Side-chain swaps in a minibinder against a DUF488 domain-containing protein

The site on this DUF488 domain-containing protein posed a problem of mixed chemistry. Its loops and helices set leucines and phenylalanines among hydrogen-bonding groups and charges of both signs, so a binder had to cover greasy surface while giving the polar groups partners in exchange for water.

Target sequence: MRIYTIGFTKKSAEKFFGLLRTSKAATLVDVRLNNVSQLAAFAKRDDLKYFLGELCGMTYTHQPELAPTQPMLDDYKKQSTDWTTYEGQFLELMRHRSIEDVIPQELLDNAVLLCSEDKPHHCHRRLVAEYLAQHWDSVTIEHLV

Starting binder, 82 residues: YGPDDIYDDAYILNYLDEIIDRKAQYYRDDGMDPYVVLKLIAKDFENFLKENGILSEDEIEEFLEMVLANDFLLAFIASVLN

Modelled complex:
């Protein structure tokens, strides 16, 4: 199975939707807690869903159980903790939630995990993909950048 | 934690969205240029982020550049002002 990831900041709409269209992924899986902010531009939920359908032939779903908790994020930003500490906390959250059993594999086959950050290396979308790759058979990950 | 993480931070986003709504509503029917209102909102964002202390001054500037270039936000402000 193939899992993609994408972030929407620092990309033009042309670049963002171009990457998605070229991937031929079937579904965008939104892993944000807040997907309706006026600050999200083309990635605001209703607009994003429309553009995915019209420009990419893709469907949209929101899976907030794959997002960090607000307290976890508050500790990261407030205490200036390093990424390694936050990473461990996030992976433990995924284990605690049993996401490998809760999330149907067919939902993420040929799907794109969406969060905000431009690059995946310090973003929870990468951690979700890697966690599932350790639990599910034959997972390949492609970061759309 | 950087300026991109604002867009994944529901608490901060909710607060910033409240600033947008309050400022735009305050200027409803005043004949204001929507871009002038956006700049006033960006100033309110700057003040909040400086008080909050989660971003450096350079990181706040990077975030505000993204805000000021956001044509979807500008269109929303224009819709409230009319």
């Amino acid at each position: 199975m193939r899992i993609y990831t994408i972030g929407f900041t620092k990309k033009s709409a042309e670049k963002f939707f171009g990457l998605l269209r070229t991937s031929k992924a079937a579904t965008l899986v939104d892993v944000r807690l807040n997907n309706v902010s006026q600050l999200a531009a083309f990635a605001k939920r209703d607009d994003l869903k429309y553009f995915l359908g019209e420009l990419c032939g893709m469907t949209y779903t929101h899976q907030p159980e794959l997002a960090p908790t607000q307290p976890m994020l508050d500790d990261y930003k407030k205490q200036s903790t390093d990424w390694t500490t936050y990473e461990g906390q996030f992976l433990e959250l995924m284990r605690h939630r049993s996401i490998e059993d809760v999330i149907p594999q067919e939902l993420l086959d040929n799907a794109v995990l969406l969060c905000s950050e431009d690059k995946p290396h310090h973003c929870h979308r990468r951690l979700v993909a890697e966690y599932l790759a350790q639990h599910w058979d034959s997972v390949t990950i492609e970061h759309l950048v | 934690y950087g300026p991109d993480d604002i867009y994944d931070d529901a608490y901060i986003l909710n607060y910033l969205d409240e600033i947008i709504d309050r400022k735009a509503q305050y200027y409803r029917d005043d004949g204001m240029d929507p871009y002038v209102v956006l700049k006033l909102i960006a100033k309110d964002f700057e003040n909040f982020l400086k008080e909050n202390g989660i971003l450096s001054e350079d990181e706040i500037e990077e975030f505000l550049e993204m805000v000021l270039a956001n044509d979807f936000l500008l269109a929303f402000i224009a819709s409230v002002l009319n």

All structures and binding outcomes described here were predicted by computer, and none was measured. Each variant was built from the best design so far and compared with it.

1. The first variant had glutamate in place of Tyr1, a binder loop residue that lay against target Tyr76 and Lys77 and hydrogen-bonded to Tyr76 through its backbone. The modelled interaction got much weaker, and the swap was dropped. Glu1 only grazed target Glu117, and the salt bridge to target Lys77 passed from binder Asp9 to Asp5. The aromatic ring had probably held this end of the chain in position.

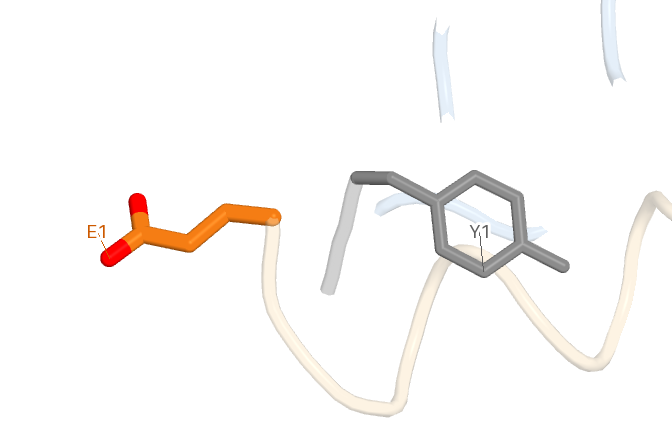
Glutamate (orange) in place of Tyr1 (gray), with the old binder laid onto the new pose and no target residue (blue in other close-ups) near enough to draw. Dashes in these pictures mark polar contacts in a single prediction; only those that persist from model to model count as bonds in the text.

2. Arginine was put in place of Ala10, which touched target Leu33 from helix 2 and made a backbone hydrogen bond to target Gln70. Predicted binding diminished, so alanine stayed. Arg10 kept both contacts and added a hydrogen bond to the Leu33 backbone, but binder Asp8 lost part of its hold on target Ser116, and binder Tyr11 its bond to Gln70. Accommodating the long side chain may have displaced these neighbours.

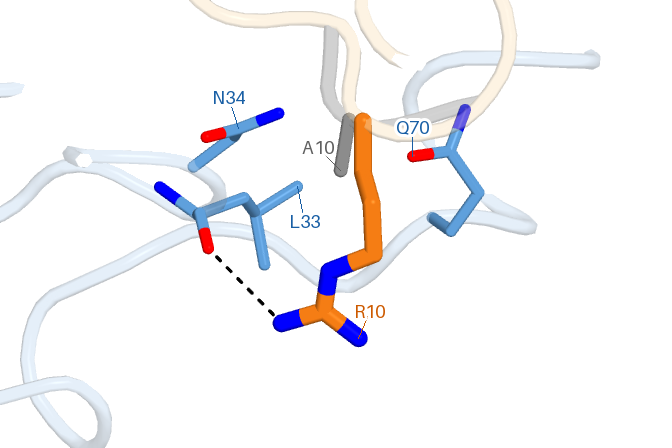
Arginine in place of Ala10, with target Leu33, Asn34 and Gln70.

3. This variant combined serine in place of Ala10, beside target Leu33 and Gln70, with aspartate in place of Leu13, which rested on target Asn34, Ser37 and Leu39. The pair greatly weakened the modelled interaction and was discarded. The binder could not be placed reliably. A charge next to Leu39 was a plausible cause, although neither swap was tested alone.

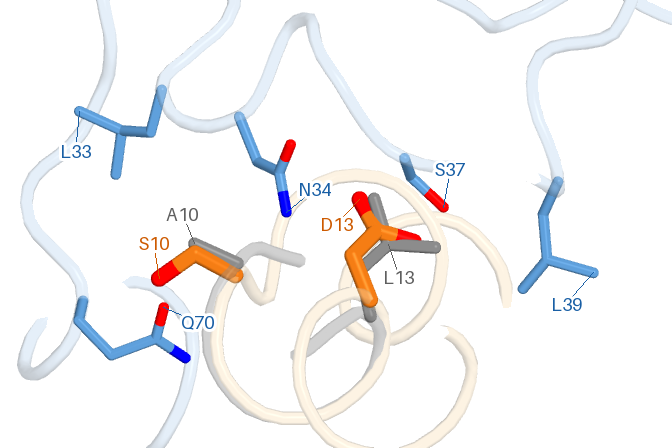
Aspartate in place of Leu13 and serine in place of Ala10, laid onto the earlier pose, with target Leu33, Asn34, Leu39 and Gln70.

4. Methionine in place of Tyr1 came with tyrosine in place of Asn14. The old tyrosine lay on target Tyr76 and Lys77, and the asparagine hydrogen-bonded to target Asn34. Predicted binding fell sharply, and neither swap was kept. No dependable arrangement of the complex emerged, so the lost ring, the lost amide or both could have been responsible.

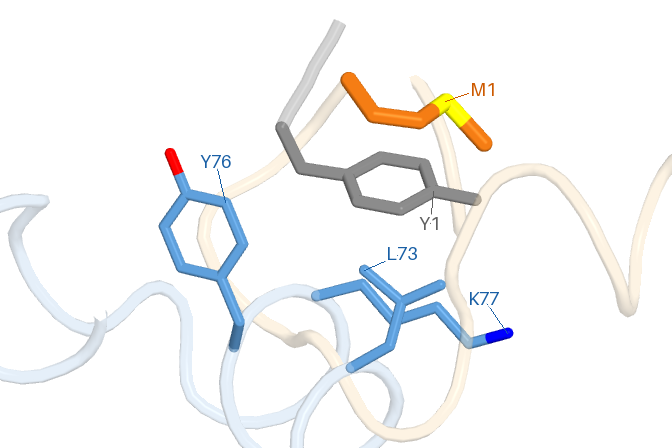
Methionine in place of Tyr1, laid onto the earlier pose, with target Leu73, Tyr76 and Lys77.

5. Glutamate was tried in place of Tyr11, a helix 2 residue that leaned on target Gln70 and bonded to it through its backbone. The modelled interaction got stronger, and this became the best design so far. Glu11 preserved both contacts and formed a salt bridge with target Lys77, while binder Ile12 and Met66 settled against target Lys77 and Lys10, respectively. These gains apparently outweighed any repulsion from nearby target Asp74.

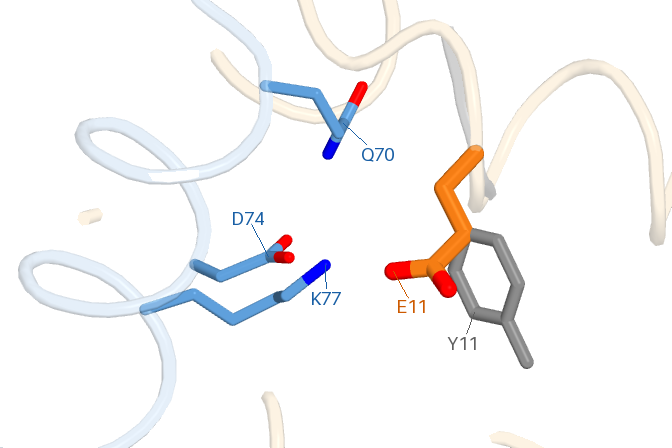
Glutamate in place of Tyr11, with target Gln70, Asp74 and Lys77.

6. Helix 1 received glutamine in place of Tyr7 and tyrosine in place of Asp8. Tyr7 had covered target Phe8, Thr9, Leu39 and Ser116, and Asp8 had hydrogen-bonded to the side chain and backbone of Ser116. Binding was predicted to be much weaker, and the variant was set aside. Its position on the target was uncertain, perhaps because a broad ring and a hydrogen-bonding carboxylate had left their sites together.

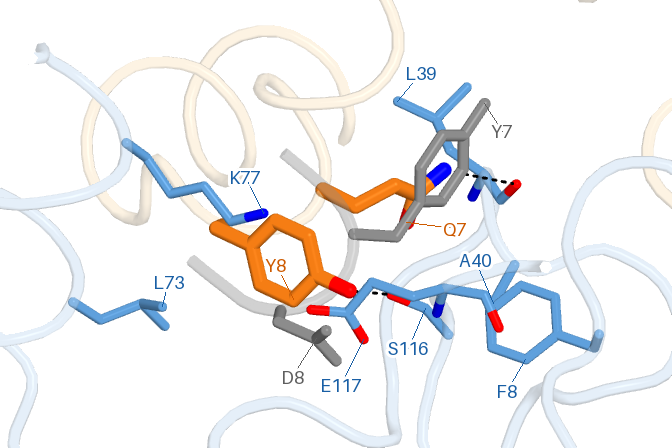
Tyrosine in place of Asp8 and glutamine in place of Tyr7, with target residues including Phe8, Leu39, Ser116 and Glu117.

7. The next swap was glutamate in place of Asp4, in helix 1. The aspartate paired with target Lys10, hydrogen-bonded to target Thr9 and Ser116, and touched target Glu117. The swap boosted predicted binding and was carried forward. Glu4 retained those contacts, lay against Lys10 and gained a hydrogen bond to the backbone of target Asp118. One more methylene seemed to give the same charge a more useful reach.

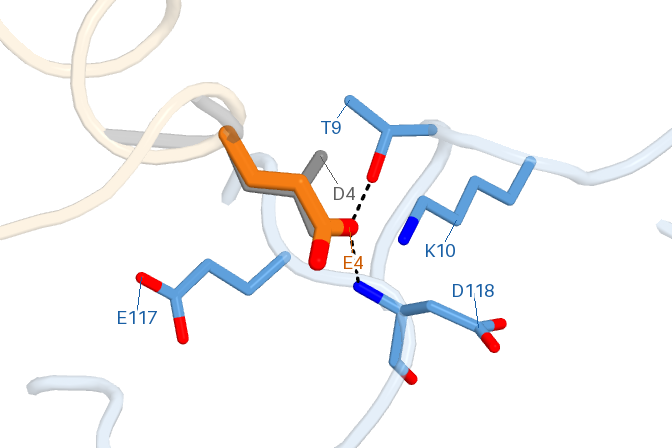
Glutamate in place of Asp4, with target Thr9, Lys10, Glu117 and Asp118.

8. Tyrosine in place of Glu11, which sat on target Gln70 near Asp74, was paired with serine in place of Leu13, which spanned target Asn34, Ser37 and Leu39. The modelled interaction weakened, and both swaps were left behind. Tyr11 held only the backbone bond to Gln70, Ser13 made only a hydrogen bond to Asn34, and binder Asp8 lost some contact with target Ser116. Undoing an earlier gain and removing the leucine's bulk may each have contributed.

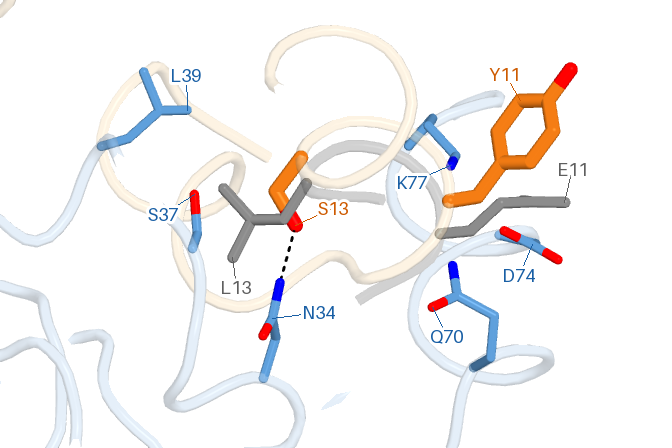
Serine in place of Leu13 and tyrosine in place of Glu11, with target residues including Asn34, Leu39, Gln70 and Lys77.

9. Valine went in place of Phe63, a helix 4 residue that only brushed target Leu39. A large drop in predicted binding followed, and phenylalanine was retained. Val63 made no lasting contact with the target, binder Ile20 came away from Leu39, and binder Asp8 loosened on target Ser116. These scattered losses suggested that the ring supported the binder's own helical packing.

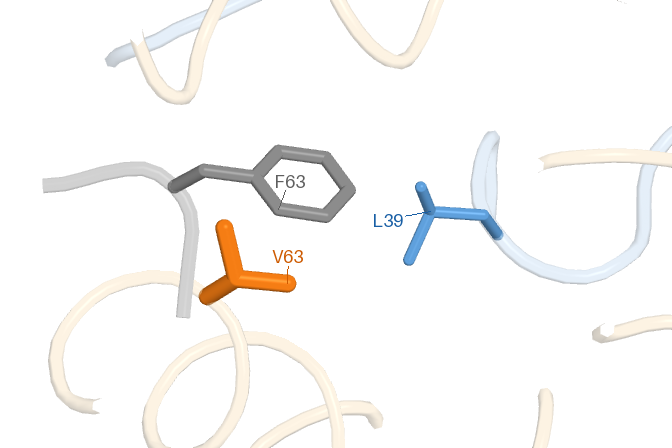
Valine in place of Phe63, with target Leu39.

10. This variant carried isoleucine in place of Tyr7, whose side chain met target Phe8, Thr9, Leu39 and Ser116. The modelled interaction became far weaker, so tyrosine remained. No trustworthy binding geometry was found. Hydrophobic character alone appeared insufficient here, possibly because a short, branched side chain could not span the same surface as a flat ring.

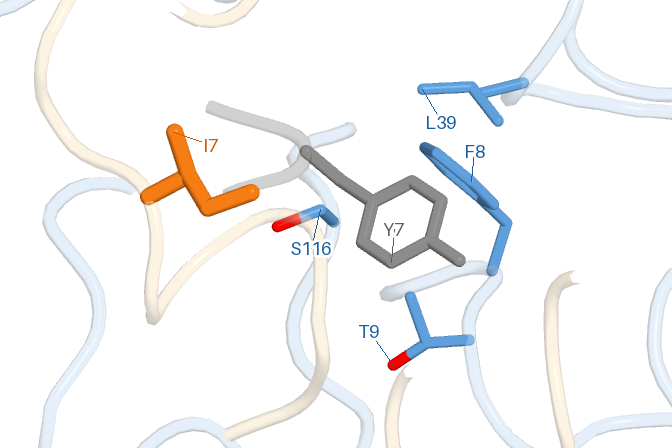
Isoleucine in place of Tyr7, laid onto the earlier pose, with target Phe8, Thr9, Leu39 and Ser116.

11. In helix 5, leucine was put in place of Phe76, which rested against target Gln38. The swap was predicted to diminish binding and was not adopted. Leu76 still touched Gln38, so the contacts did not explain the difference.

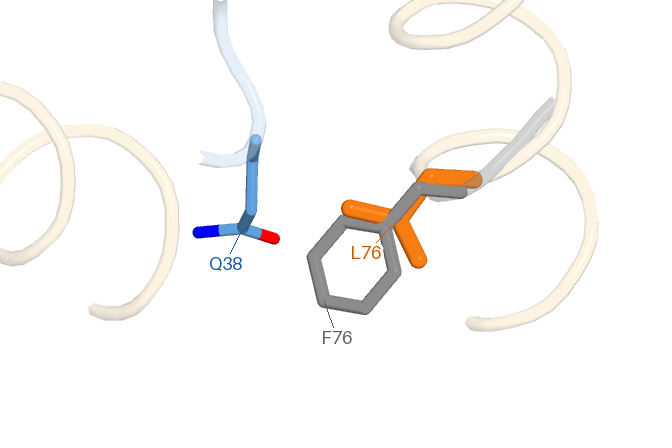
Leucine in place of Phe76, with target Gln38.

12. Threonine was tried in place of Asp9, in the loop between helices 1 and 2. The aspartate hydrogen-bonded to target Gln70 and formed a salt bridge with target Lys77, close to target Asp74. Predicted binding declined steeply, and the swap was rejected. The variant had no well-defined placement. Threonine could not replace the charge pairing, and its branching may also have disturbed the turn into helix 2.

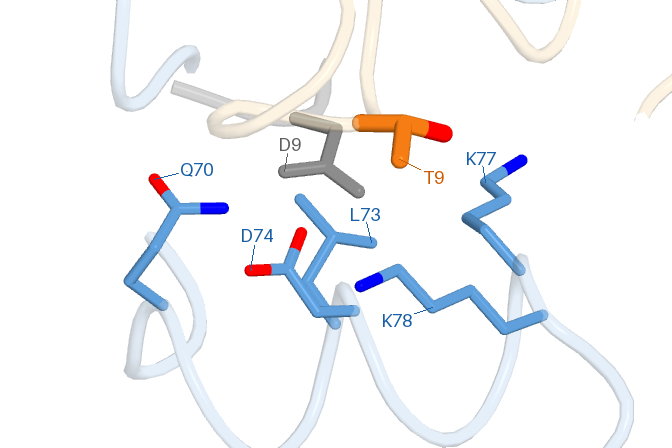
Threonine in place of Asp9, with target residues including Gln70, Asp74 and Lys77.

13. Serine in place of Asp5 accompanied glutamate in place of Asp8. Asp5 had sat near the like charge of target Glu117, while Asp8 hydrogen-bonded to target Ser116. Together the swaps strengthened the modelled interaction, and both were kept. Ser5 lightly touched Glu117, and Glu8 maintained the bonds to Ser116. Relief of charge repulsion was a reasonable explanation, but its share could not be separated from that of the longer acid.

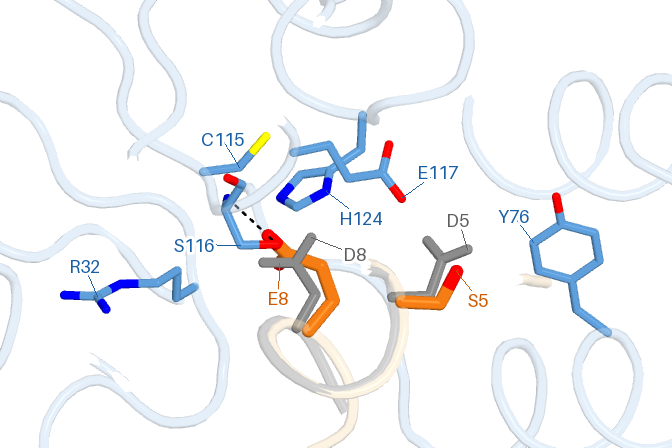
Glutamate in place of Asp8 and serine in place of Asp5, with target residues including Arg32, Ser116 and Glu117.

14. The binder next received lysine in place of Asp30, in a loop, and phenylalanine in place of Leu49, in helix 3. Neither old residue was in regular contact with the target. Predicted binding rose, making this the best design so far. The new residues did not engage the target either, leaving the gain unexplained by contacts. An effect on the binder's fold or overall charge was possible, from either swap or both.

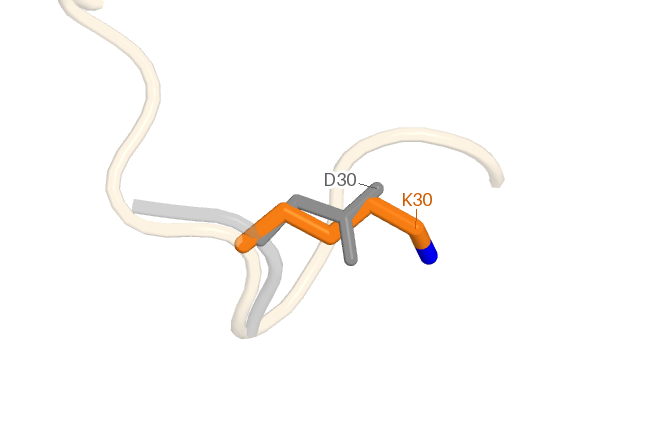
Lysine in place of Asp30, with no target residue near enough to draw.

15. Lysine was put in place of Leu13, the helix 2 residue lying across target Asn34, Ser37 and Leu39. The modelled interaction got much weaker, and leucine stayed. The complex could not be predicted with confidence. Despite its long aliphatic stem, lysine probably brought a charge to a spot better suited to nonpolar packing.

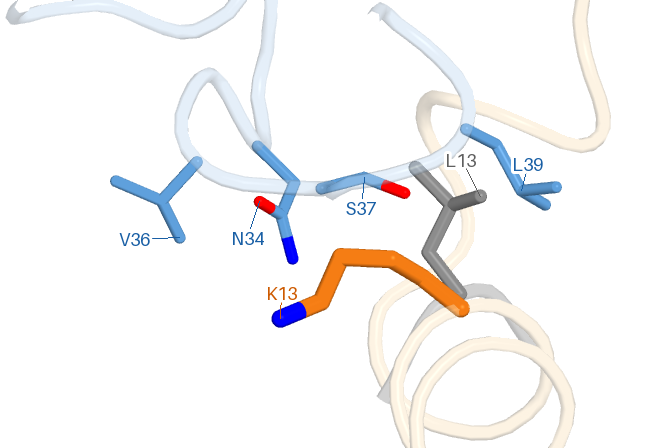
Lysine in place of Leu13, with target Asn34, Val36, Ser37 and Leu39.

16. Alanine in place of Leu13 altered the same contact with target Asn34, Ser37 and Leu39. It greatly diminished predicted binding and was discarded. Ala13 only skimmed Asn34 and Ser37 and no longer reached Leu39. Binder Tyr7 also left target Thr9 and Ser116, and the contacts of binder Tyr1 shifted. Taken with the aspartate, serine and lysine variants, this implied a need for both bulk and hydrophobicity.

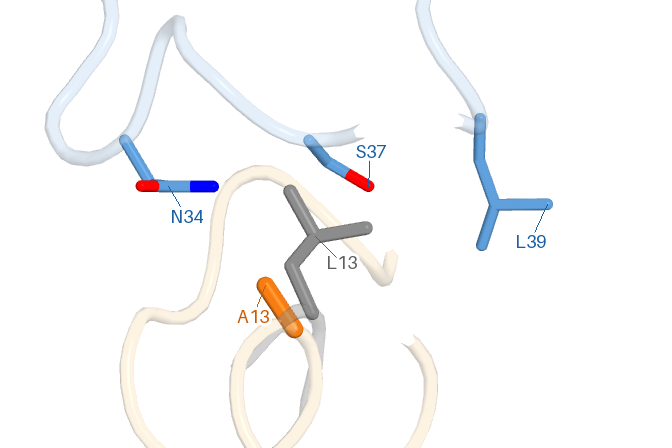
Alanine in place of Leu13, with target Asn34, Ser37 and Leu39.

17. Aspartate in place of Tyr1 was combined with arginine in place of Asp17. Tyr1 lay against target Tyr76, Lys77 and Ser80, and Asp17 hydrogen-bonded from helix 2 to target Ser37 and the Gln38 backbone. The modelled interaction was far weaker, and the pair was dropped. Asp1 moved to target His122, Arg17 found no stable partner, and binder Leu13, Ile54 and Met66 parted from target Leu39, Lys77 and Lys10, respectively. Two separate footholds seemed to have been lost, with the cost of each unresolved.

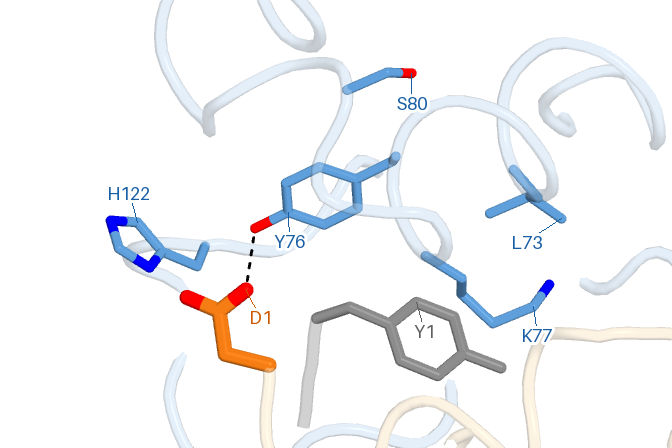
Aspartate in place of Tyr1, with target Leu73, Tyr76, Lys77, Ser80 and His122.

The best design overall was variant 14, which had a confidently modelled interface and was predicted to bind far more strongly than the starting binder. It carried glutamate in place of each of Asp4, Asp8 and Tyr11, serine in place of Asp5, lysine in place of Asp30 and phenylalanine in place of Leu49.

Final binder: YGPESIYEDAEILNYLDEIIDRKAQYYRDKGMDPYVVLKLIAKDFENFFKENGILSEDEIEEFLEMVLANDFLLAFIASVLN

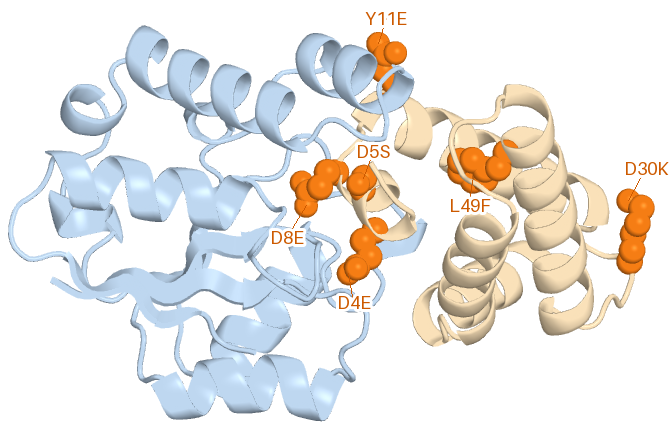
The whole final complex, with the target pale blue, the binder pale orange and the side chains that differ from the start as orange spheres.

Against this target, the predictions favored a nonpolar centre built around target Leu39, with an aromatic ring at binder position 7 and a leucine-sized hydrophobic side chain at 13. Binder Leu16, Ile20 and Phe45 completed that patch, and Phe72 covered target Ala41, Phe42 and Phe51, although these binder positions were never varied. Phenylalanine was preferred to the smaller residues tried at 63 and 76, alanine to arginine at 10, and tyrosine at position 1 beside target Tyr76 and Lys77.

Around that centre, the predictions favored binder acids with specific target partners: Glu4 at Thr9, Lys10 and the Asp118 backbone, an acid at position 8 on Ser116, and Asp9 at Gln70 and Lys77. Glu11 was preferred to tyrosine, though its salt bridge did not persist in the final model. The support for Asp17 on target Ser37, for Asn14 on target Asn34 and for a neutral residue at position 5 came only from paired swaps. The changes to avoid, by these predictions, were charging or shrinking position 13, removing the ring at 1 or 7, giving up the acid at 9, and treating a large residue such as Phe63 as dispensable because it scarcely met the target.